The target is the D-alanyl carrier protein of Dellaglioa algida.

Target sequence: MNTKDKVLEILENTTDSAEVRNNLDINIFDEGLLDSMGSIQLILELQNELGIDIPISEFERSEWATPNLIIAKVESMI

Starting nanobody, numbered sequentially along the chain: QVQLQESGGGLVQPGGSLRLSCAASGSDFRIAAMGWYRQAPGKQREQVATITSDGITFYADSVKGRFTISRDNAKNTVYLQMNSLKPEDTAVYYCNAIYLATPNRLDDSWGQGTQVTVSS

Predicted structure:
Amino acid sequence: MNTKDKVLEILENTTDSAEVRNNLDINIFDEGLLDSMGSIQLILELQNELGIDIPISEFERSEWATPNLIIAKVESMI
Amino acid sequence: QVQLQESGGGLVQPGGSLRLSCAASGSDFRIAAMGWYRQAPGKQREQVATITSDGITFYADSVKGRFTISRDNAKNTVYLQMNSLKPEDTAVYYCNAIYLATPNRLDDSWGQGTQVTVSS
């Protein structure tokens, strides 16, 4: 399973929504699909499943707001 | 700022057990997750175990079935029970806490680390 598919699977599970697969530019915070606790779970899932280190102090909602942005962020860390 | 105090490290024989503790203090911030990372000399720090405030747990594959994370919410304290220890578990273990610095900003704090040594 490639990185994009893993990220989308994690997002679908964390948001409990298939829309993250159907619209890769959906704003998950503005649409209420993720809140602060969900963001922590997302970060922890990504780190655990992908073996990457995501600096918590660098987490900005605008930079992590869509599936496409998250995929690009994660791919830059692998 | 959240302050973290670790304890429970030491020297143990292969197959032995240790229990690490980490207490958080010194802040009004809501702690959303606590856990442990470890770093062996010359290696990158890796996640070992994390527990969220609502009870979701994460374990590295290398420790599943051997390590158990638990929490005492009244004391803002987490514990790592490490069973069936192996030489490859030898590392400095760092406590980490993730908290909401503002409603929209996450931050974390790190402990000073406690050495765990498993002699072969």

All structures and binding outcomes here are computed predictions, not measurements.

## Trial 1: positions 56, 59 and 108

Within the binder, changing isoleucine 56 to leucine, tyrosine 59 to glutamine and aspartate 108 to isoleucine decreases predicted affinity relative to the starting design, which remains the reference. In CDR2, Leu56 sits more firmly against target Gln41, while Gln59 loses the tyrosine's faint contact with target Asn48. In CDR3, Ile108 gives up the aspartate's contact with target Ile56. A new hydrogen bond between binder Gln47 and target Gln47 apparently fails to compensate.

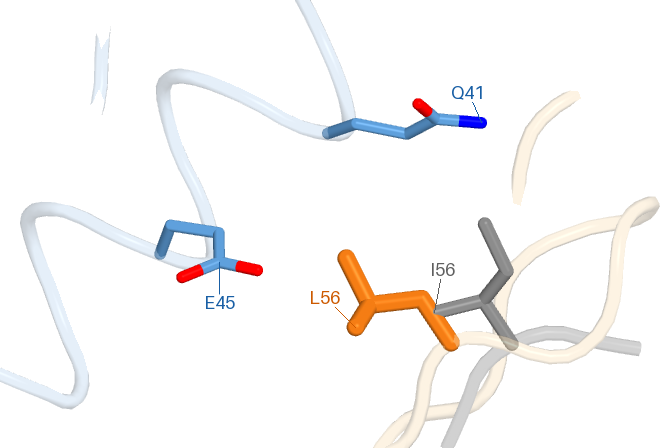
Isoleucine 56 to leucine near target Gln41 and Glu45, with the old side chain gray, the new one orange and target residues blue. These views use one predicted model apiece and draw its polar contacts as dashes; some don't hold up in repeat predictions, and the text doesn't count them.

## Trial 2: position 104

With asparagine 104 to aspartate, predicted affinity probably stays level with the reference. This CDR3 residue still lies against target Arg61, and its hydrogen bond becomes a salt bridge. An exposed charge pair must compete with water, which may explain why the exchange brings no advantage.

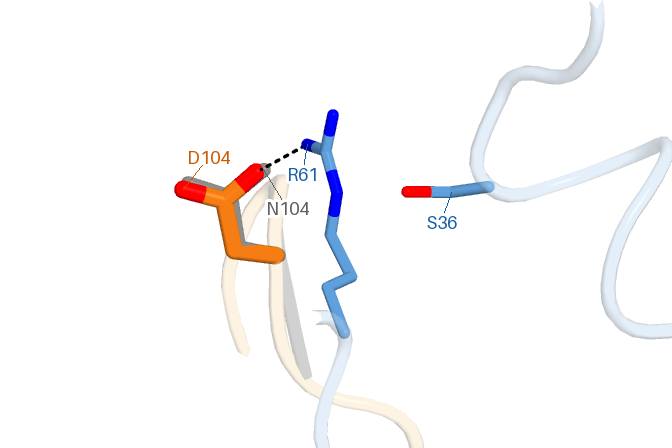
Asparagine 104 to aspartate, with target Ser36 and Arg61.

## Trial 3: position 58

Phenylalanine 58 to tryptophan seems to hurt modelled binding. The phenylalanine, in CDR2, covers Leu44, Glu45 and Asn48 on a target helix. Tryptophan keeps Leu44 but otherwise meets target Gln47 and Asp53, and binder Asn104 loses its hydrogen bond to target Arg61. The larger ring probably fits only by shifting the binder.

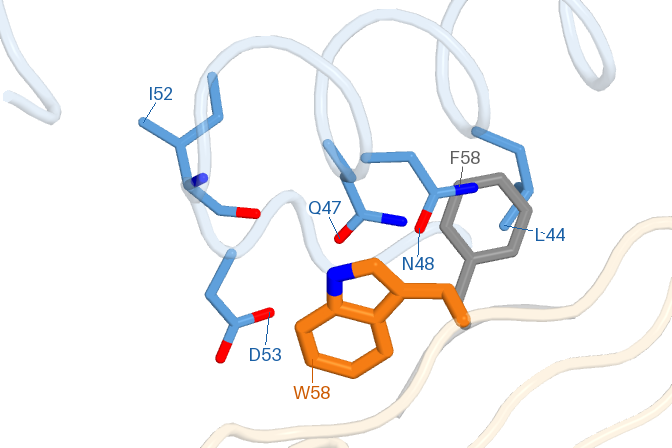
Phenylalanine 58 to tryptophan, with the old binder laid onto the new pose, near target Leu44, Gln47, Asn48 and Asp53.

## Trial 4: position 98

Computationally, the binder carrying isoleucine 98 to tryptophan compares unfavorably with the reference. From CDR3, Ile98 meets the target's hydrophobic Ile40 and Ile56. Tryptophan also reaches target Ile43 and Leu44, and binder Leu106 gains contact with target Ile56, but the hydrogen bond from binder Asn104 to target Arg61 disappears. The added bulk may disturb the loop more than the extra burial repays.

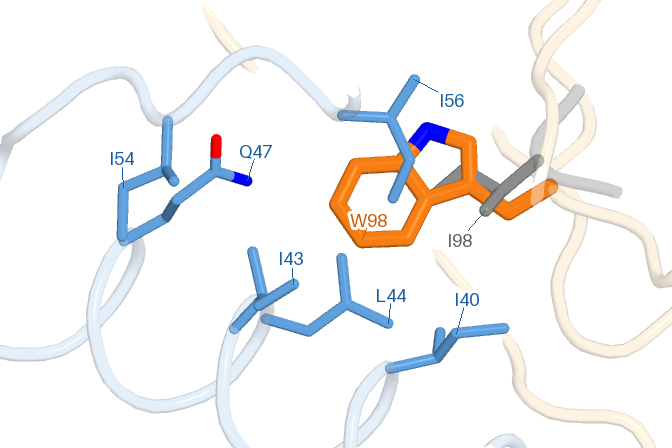
Isoleucine 98 to tryptophan, with target Ile40, Ile43, Leu44 and Ile56.

## Trial 5: positions 58, 98 and 104

Together, phenylalanine 58 to tyrosine, isoleucine 98 to valine and asparagine 104 to aspartate leave the predicted interaction about as strong as before. Tyr58 keeps the ring's contacts and adds a hydrogen bond to target Glu45, and the smaller Val98 still reaches target Ile40 and Ile56. Asp104 now only grazes target Ser36 and Arg61. Gains and losses may cancel, and the starting design remains the reference.

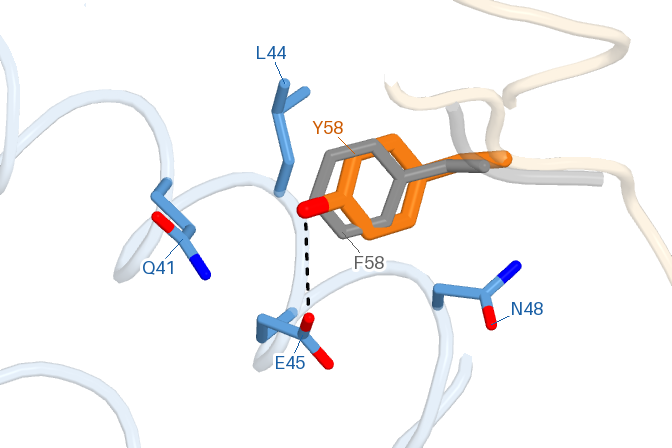
Phenylalanine 58 to tyrosine, with target Leu44, Glu45 and Asn48.

## Trial 6: positions 32, 98 and 106

Changing alanine 32 to glycine, isoleucine 98 to threonine and leucine 106 to phenylalanine decreases the binder's computed affinity, and the variant cannot be placed reliably. In the reference, all three residues touch target Ile40, with Ala32 also meeting target Met37 and Leu106 meeting target Phe59. Removing a methyl group, adding a hydroxyl and enlarging a side chain around one hydrophobic patch could each be costly.

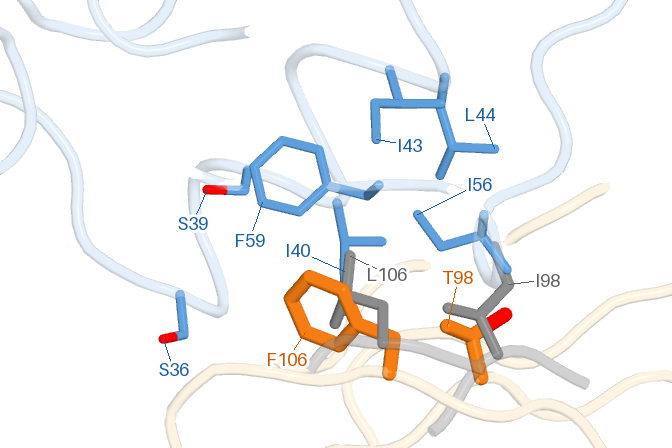
Leucine 106 to phenylalanine and isoleucine 98 to threonine, with target Ile40, Ile56 and Phe59.

## Trial 7: position 108

With aspartate 108 to valine, predicted affinity probably sinks below the reference. Asp108 rests against target Ile56, so a hydrophobic replacement looks reasonable, yet the variant has no dependable binding pose. The aspartate may help shape CDR3, a role its target contact would not reveal.

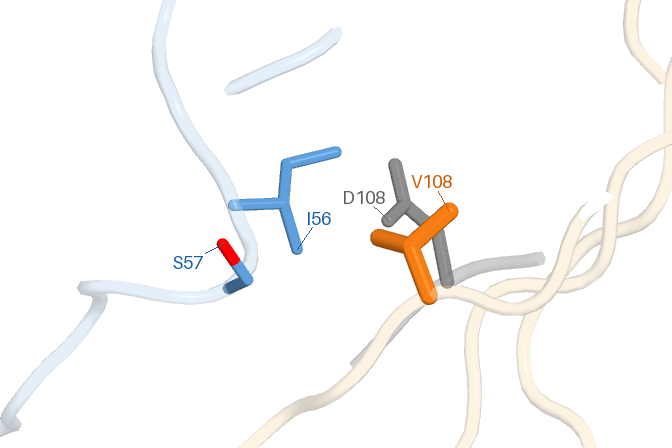
Aspartate 108 to valine, with target Ile56 and Ser57.

## Trial 8: positions 50, 56 and 107

The combination of threonine 50 to arginine, isoleucine 56 to phenylalanine and aspartate 107 to arginine seems to hurt predicted binding. Arg50, in CDR2, keeps the contact with target Leu44. Binder Phe56 only brushes target Gln41 and Glu45, and Arg107, like the aspartate, skims target Ile56 and Ser57. The contacts change too little to explain the loss, though a charge beside Leu44 may be unwelcome.

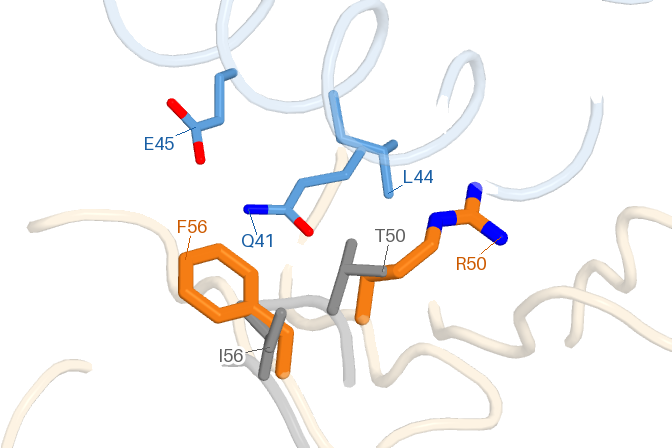
Threonine 50 to arginine and isoleucine 56 to phenylalanine, with target Gln41, Leu44 and Glu45.

## Trial 9: position 107

Computationally, the binder carrying aspartate 107 to methionine binds comparably to the reference. The aspartate lightly touches target Ile56 and Ser57, and methionine only grazes the former. This CDR3 position seems too peripheral for the lost charge to matter.

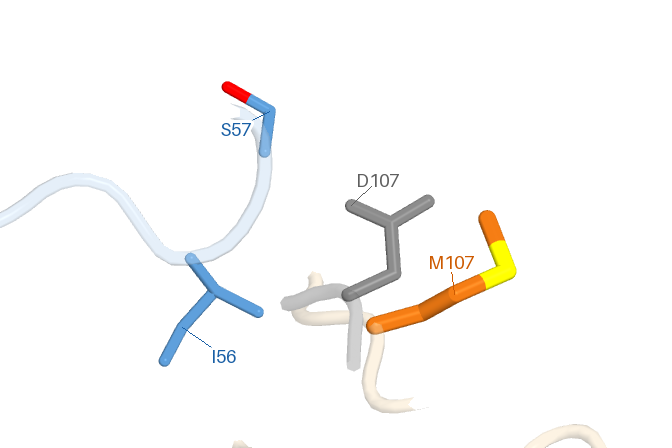
Aspartate 107 to methionine, with target Ile56 and Ser57.

## Trial 10: position 32

Alanine 32 to leucine strengthens the predicted interaction, and this variant becomes the reference. From CDR1, leucine keeps the alanine's contacts with target Met37 and Ile40 and extends to Ser36. Binder Thr52 also settles against target Met37, although the backbone of binder Pro103 loses its hydrogen bond to target Ser36. The longer side chain plausibly fills space that alanine leaves open.

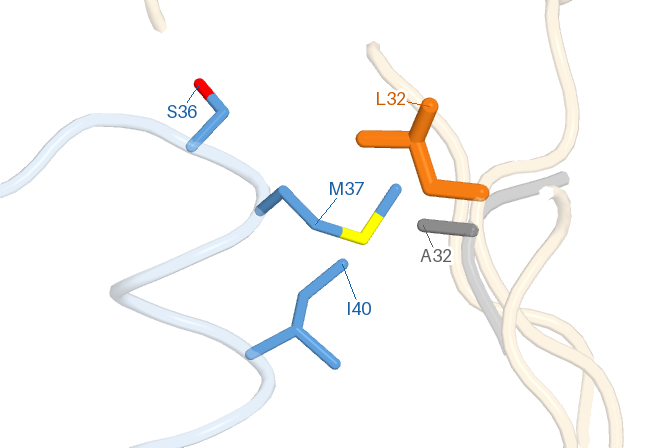
Alanine 32 to leucine, with target Ser36, Met37 and Ile40.

## Trial 11: position 103

Changing proline 103 to methionine decreases the binder's predicted affinity. Both residues make only glancing contact with target Ser36, so the interface offers no explanation. Methionine may alter the local shape of CDR3.

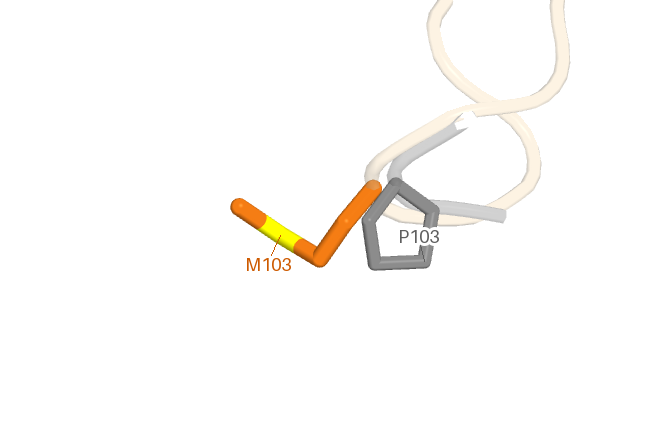
Proline 103 to methionine, with no target residue near enough to be drawn.

## Trial 12: position 108

With aspartate 108 to phenylalanine, predicted affinity falls far below the reference. The aspartate's contact with target Ile56 gives way to a complex that cannot be modelled with confidence. Valine also fares poorly here, which suggests that the position needs something hydrophobic side chains lack, whatever their size.

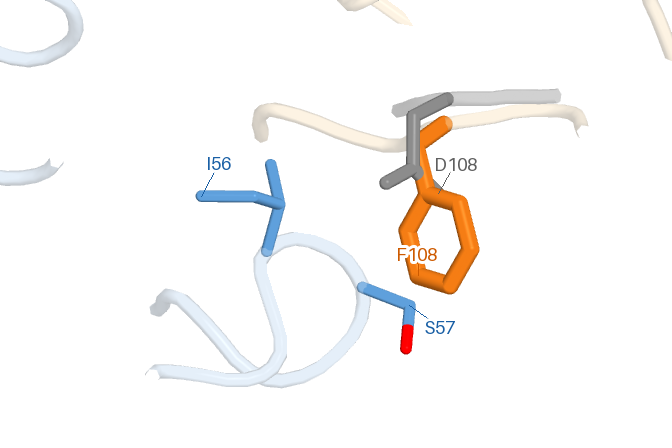
Aspartate 108 to phenylalanine, with target Ile56 and Ser57.

## Trial 13: positions 32 and 102

Leucine 32 to methionine with threonine 102 to asparagine seems to help modelled binding, and both pass into the reference. Met32 does not hold the leucine's contacts, and position 102 in CDR3 has no lasting contact before or after. Instead, binder Leu100 comes to rest on target Ser36 and Met37, and binder Thr52 moves from target Met37 to Gln41. A salt bridge between binder Arg45 and target Asp53 is lost. The benefit appears indirect and cannot be assigned to either mutation.

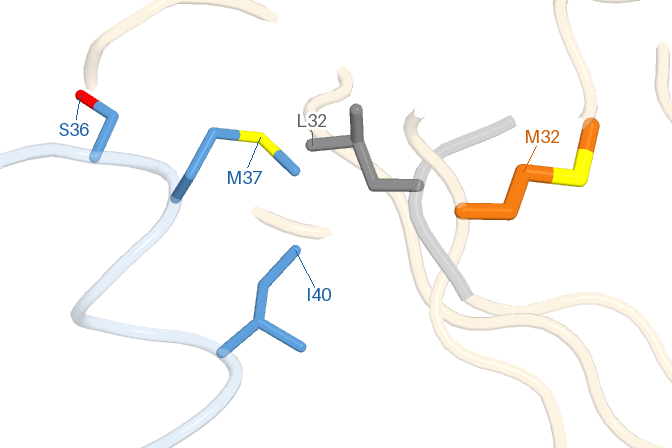
Leucine 32 to methionine, with target Ser36, Met37 and Ile40.

## Trial 14: positions 58, 98 and 100

Computationally, the binder carrying phenylalanine 58 to isoleucine, isoleucine 98 to valine and leucine 100 to proline compares favorably with the reference and replaces it. Each new side chain is smaller, yet keeps the same target partners: Leu44, Glu45 and Asn48 for Ile58, Ile40 and Ile56 for Val98, and Ser36 and Met37 for Pro100.

In the binder's framework, Gln47 gains hydrogen bonds to target Gln47 and the backbone of target Leu44, and the Ala60 backbone bonds to target Asn48. Hydrogen bonds from binder Pro103 to target Ser36 and from binder Asn104 to target Arg61 are lost. The trimmed side chains may together let the framework sit closer to the helix.

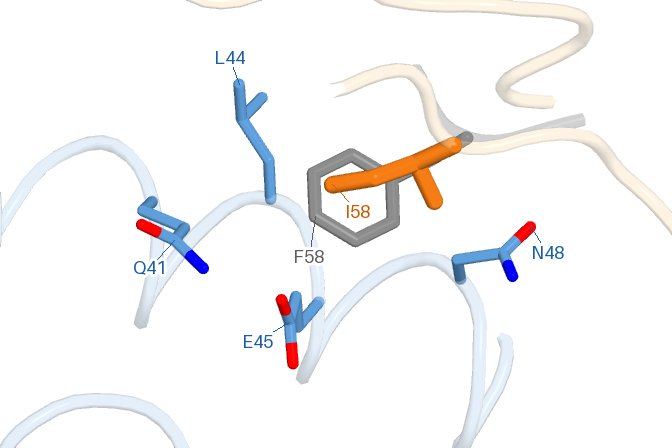
Phenylalanine 58 to isoleucine, with target Leu44, Glu45 and Asn48.

## Trial 15: positions 59, 100 and 106

Tyrosine 59 to asparagine, proline 100 to isoleucine and leucine 106 to threonine together greatly weaken the predicted interaction, leaving no trustworthy pose. In the reference, the Tyr59 backbone bonds to target Asn48, Pro100 meets target Ser36 and Met37, and Leu106 lies against target Ile40 and Phe59. A short, polar threonine seems ill suited to that hydrophobic pair, but its effect is not isolated.

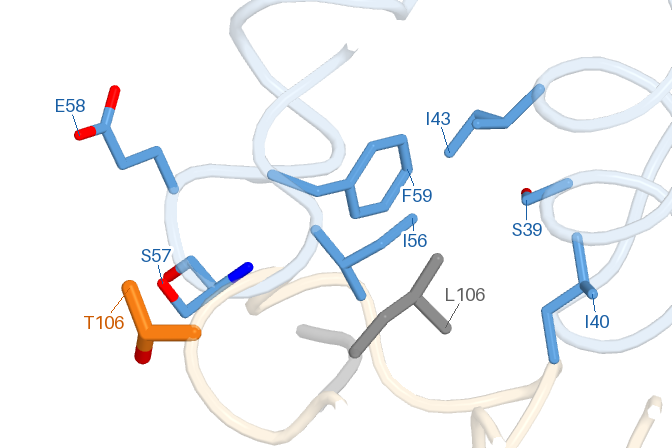
Leucine 106 to threonine, with the variant laid onto the earlier design's pose, near target Ile40, Ile43, Ile56 and Phe59.

## Trial 16: position 50

Changing threonine 50 to isoleucine does not appreciably alter predicted affinity, so the threonine stays. Either residue leans on target Leu44, and binder Ile31 picks up a contact with target Met37. A compact, branched side chain appears sufficient here, with or without a hydroxyl.

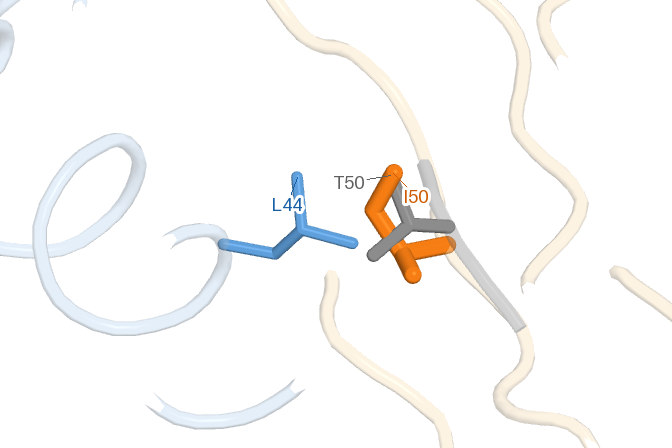
Threonine 50 to isoleucine, with target Leu44.

## Trial 17: positions 103, 106 and 108

With proline 103 to serine, leucine 106 to phenylalanine and aspartate 108 to asparagine, predicted affinity sinks far below the reference. Ser103 keeps the backbone hydrogen bond that proline now makes to target Arg61. Phe106 spreads beyond target Ile40 and Phe59 to Ser36, Ser39 and Ile56, while Asn108 only skims target Ile56 and Ser57.

Binder Ala33 and Thr52 gain contact with target Met37, and Ala33 with Ile40 too. However, framework Tyr37 and Gln47 lose their hydrogen bonds to the target. The binder may be tilting toward one end of the helix at the other's expense.

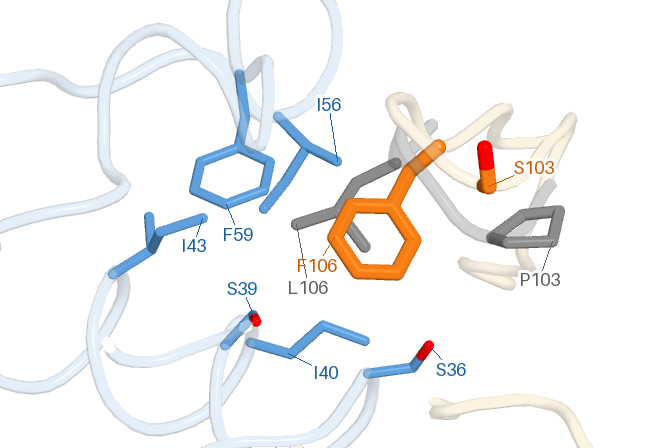
Leucine 106 to phenylalanine and proline 103 to serine, with target Ser36, Ser39, Ile40, Ile56 and Phe59.

## Trial 18: positions 59 and 103

Tyrosine 59 to phenylalanine with proline 103 to valine seems neutral for predicted binding, and the reference stands. Phe59 retains the hydrogen bond to target Asn48, and Val103 the one to target Arg61. Both bonds use the binder's backbone, which probably explains why these side chains can be exchanged.

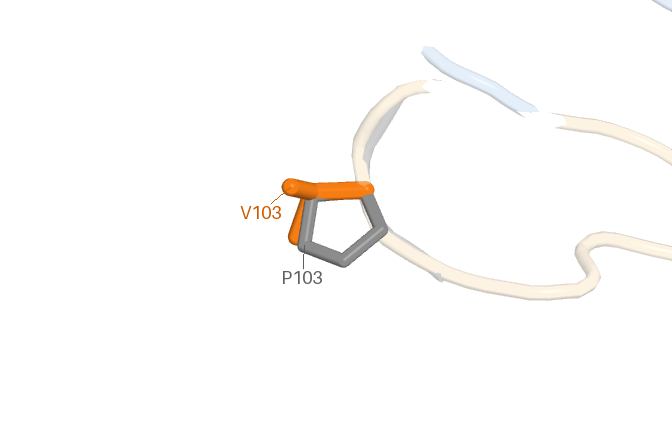
Proline 103 to valine, with no target residue close enough to appear.

## What the target wants

The best design comes from trial 14 and carries Met32, Ile58, Val98, Pro100 and Asn102. Its interface is modelled with confidence, and it is predicted to bind far better than the starting design.

Final sequence: QVQLQESGGGLVQPGGSLRLSCAASGSDFRIMAMGWYRQAPGKQREQVATITSDGITIYADSVKGRFTISRDNAKNTVYLQMNSLKPEDTAVYYCNAVYPANPNRLDDSWGQGTQVTVSS

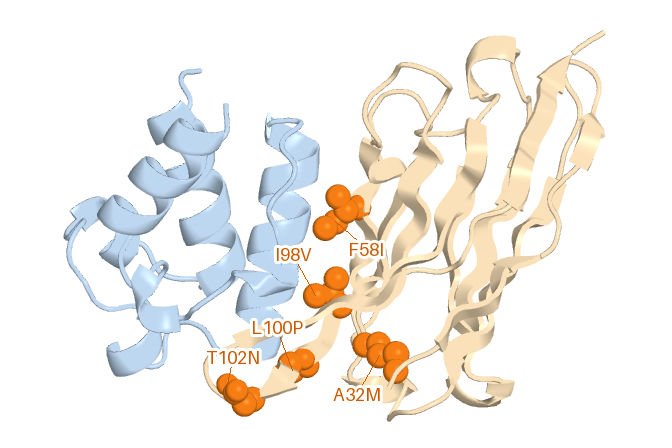
The final complex, with the target pale blue, the binder pale orange and the side chains that differ from the start as orange spheres.

The predictions favor compact, largely nonpolar side chains over the target's hydrophobic surface. Binder Val98 and Leu106 cover target Ile40, Ile56 and Phe59, binder Pro100 meets target Ser36 and Met37, and binder Thr50 and Ile58 flank target Leu44. At binder position 32, leucine is favored over alanine, and methionine, paired with Asn102, does better still without a lasting contact of its own.

Polar groups hold the edges. Binder Tyr37 and Gln47 hydrogen-bond to target Gln47, and the binder backbone at positions 59 and 60 bonds to target Asn48. In CDR3, the backbone at 103 and 104 engages target Arg61, while Arg105 forms a salt bridge with target Glu60 and bonds to the backbone of target Ser57.

The predictions argue against tryptophan at binder positions 58 and 98, methionine at 103, and replacing Asp108, since every variant lacking it fares worse. Leu106 is also best kept, although its replacements appear only in combinations. Above all, they disfavor added bulk that wins local contacts at the cost of the surrounding hydrogen bonds.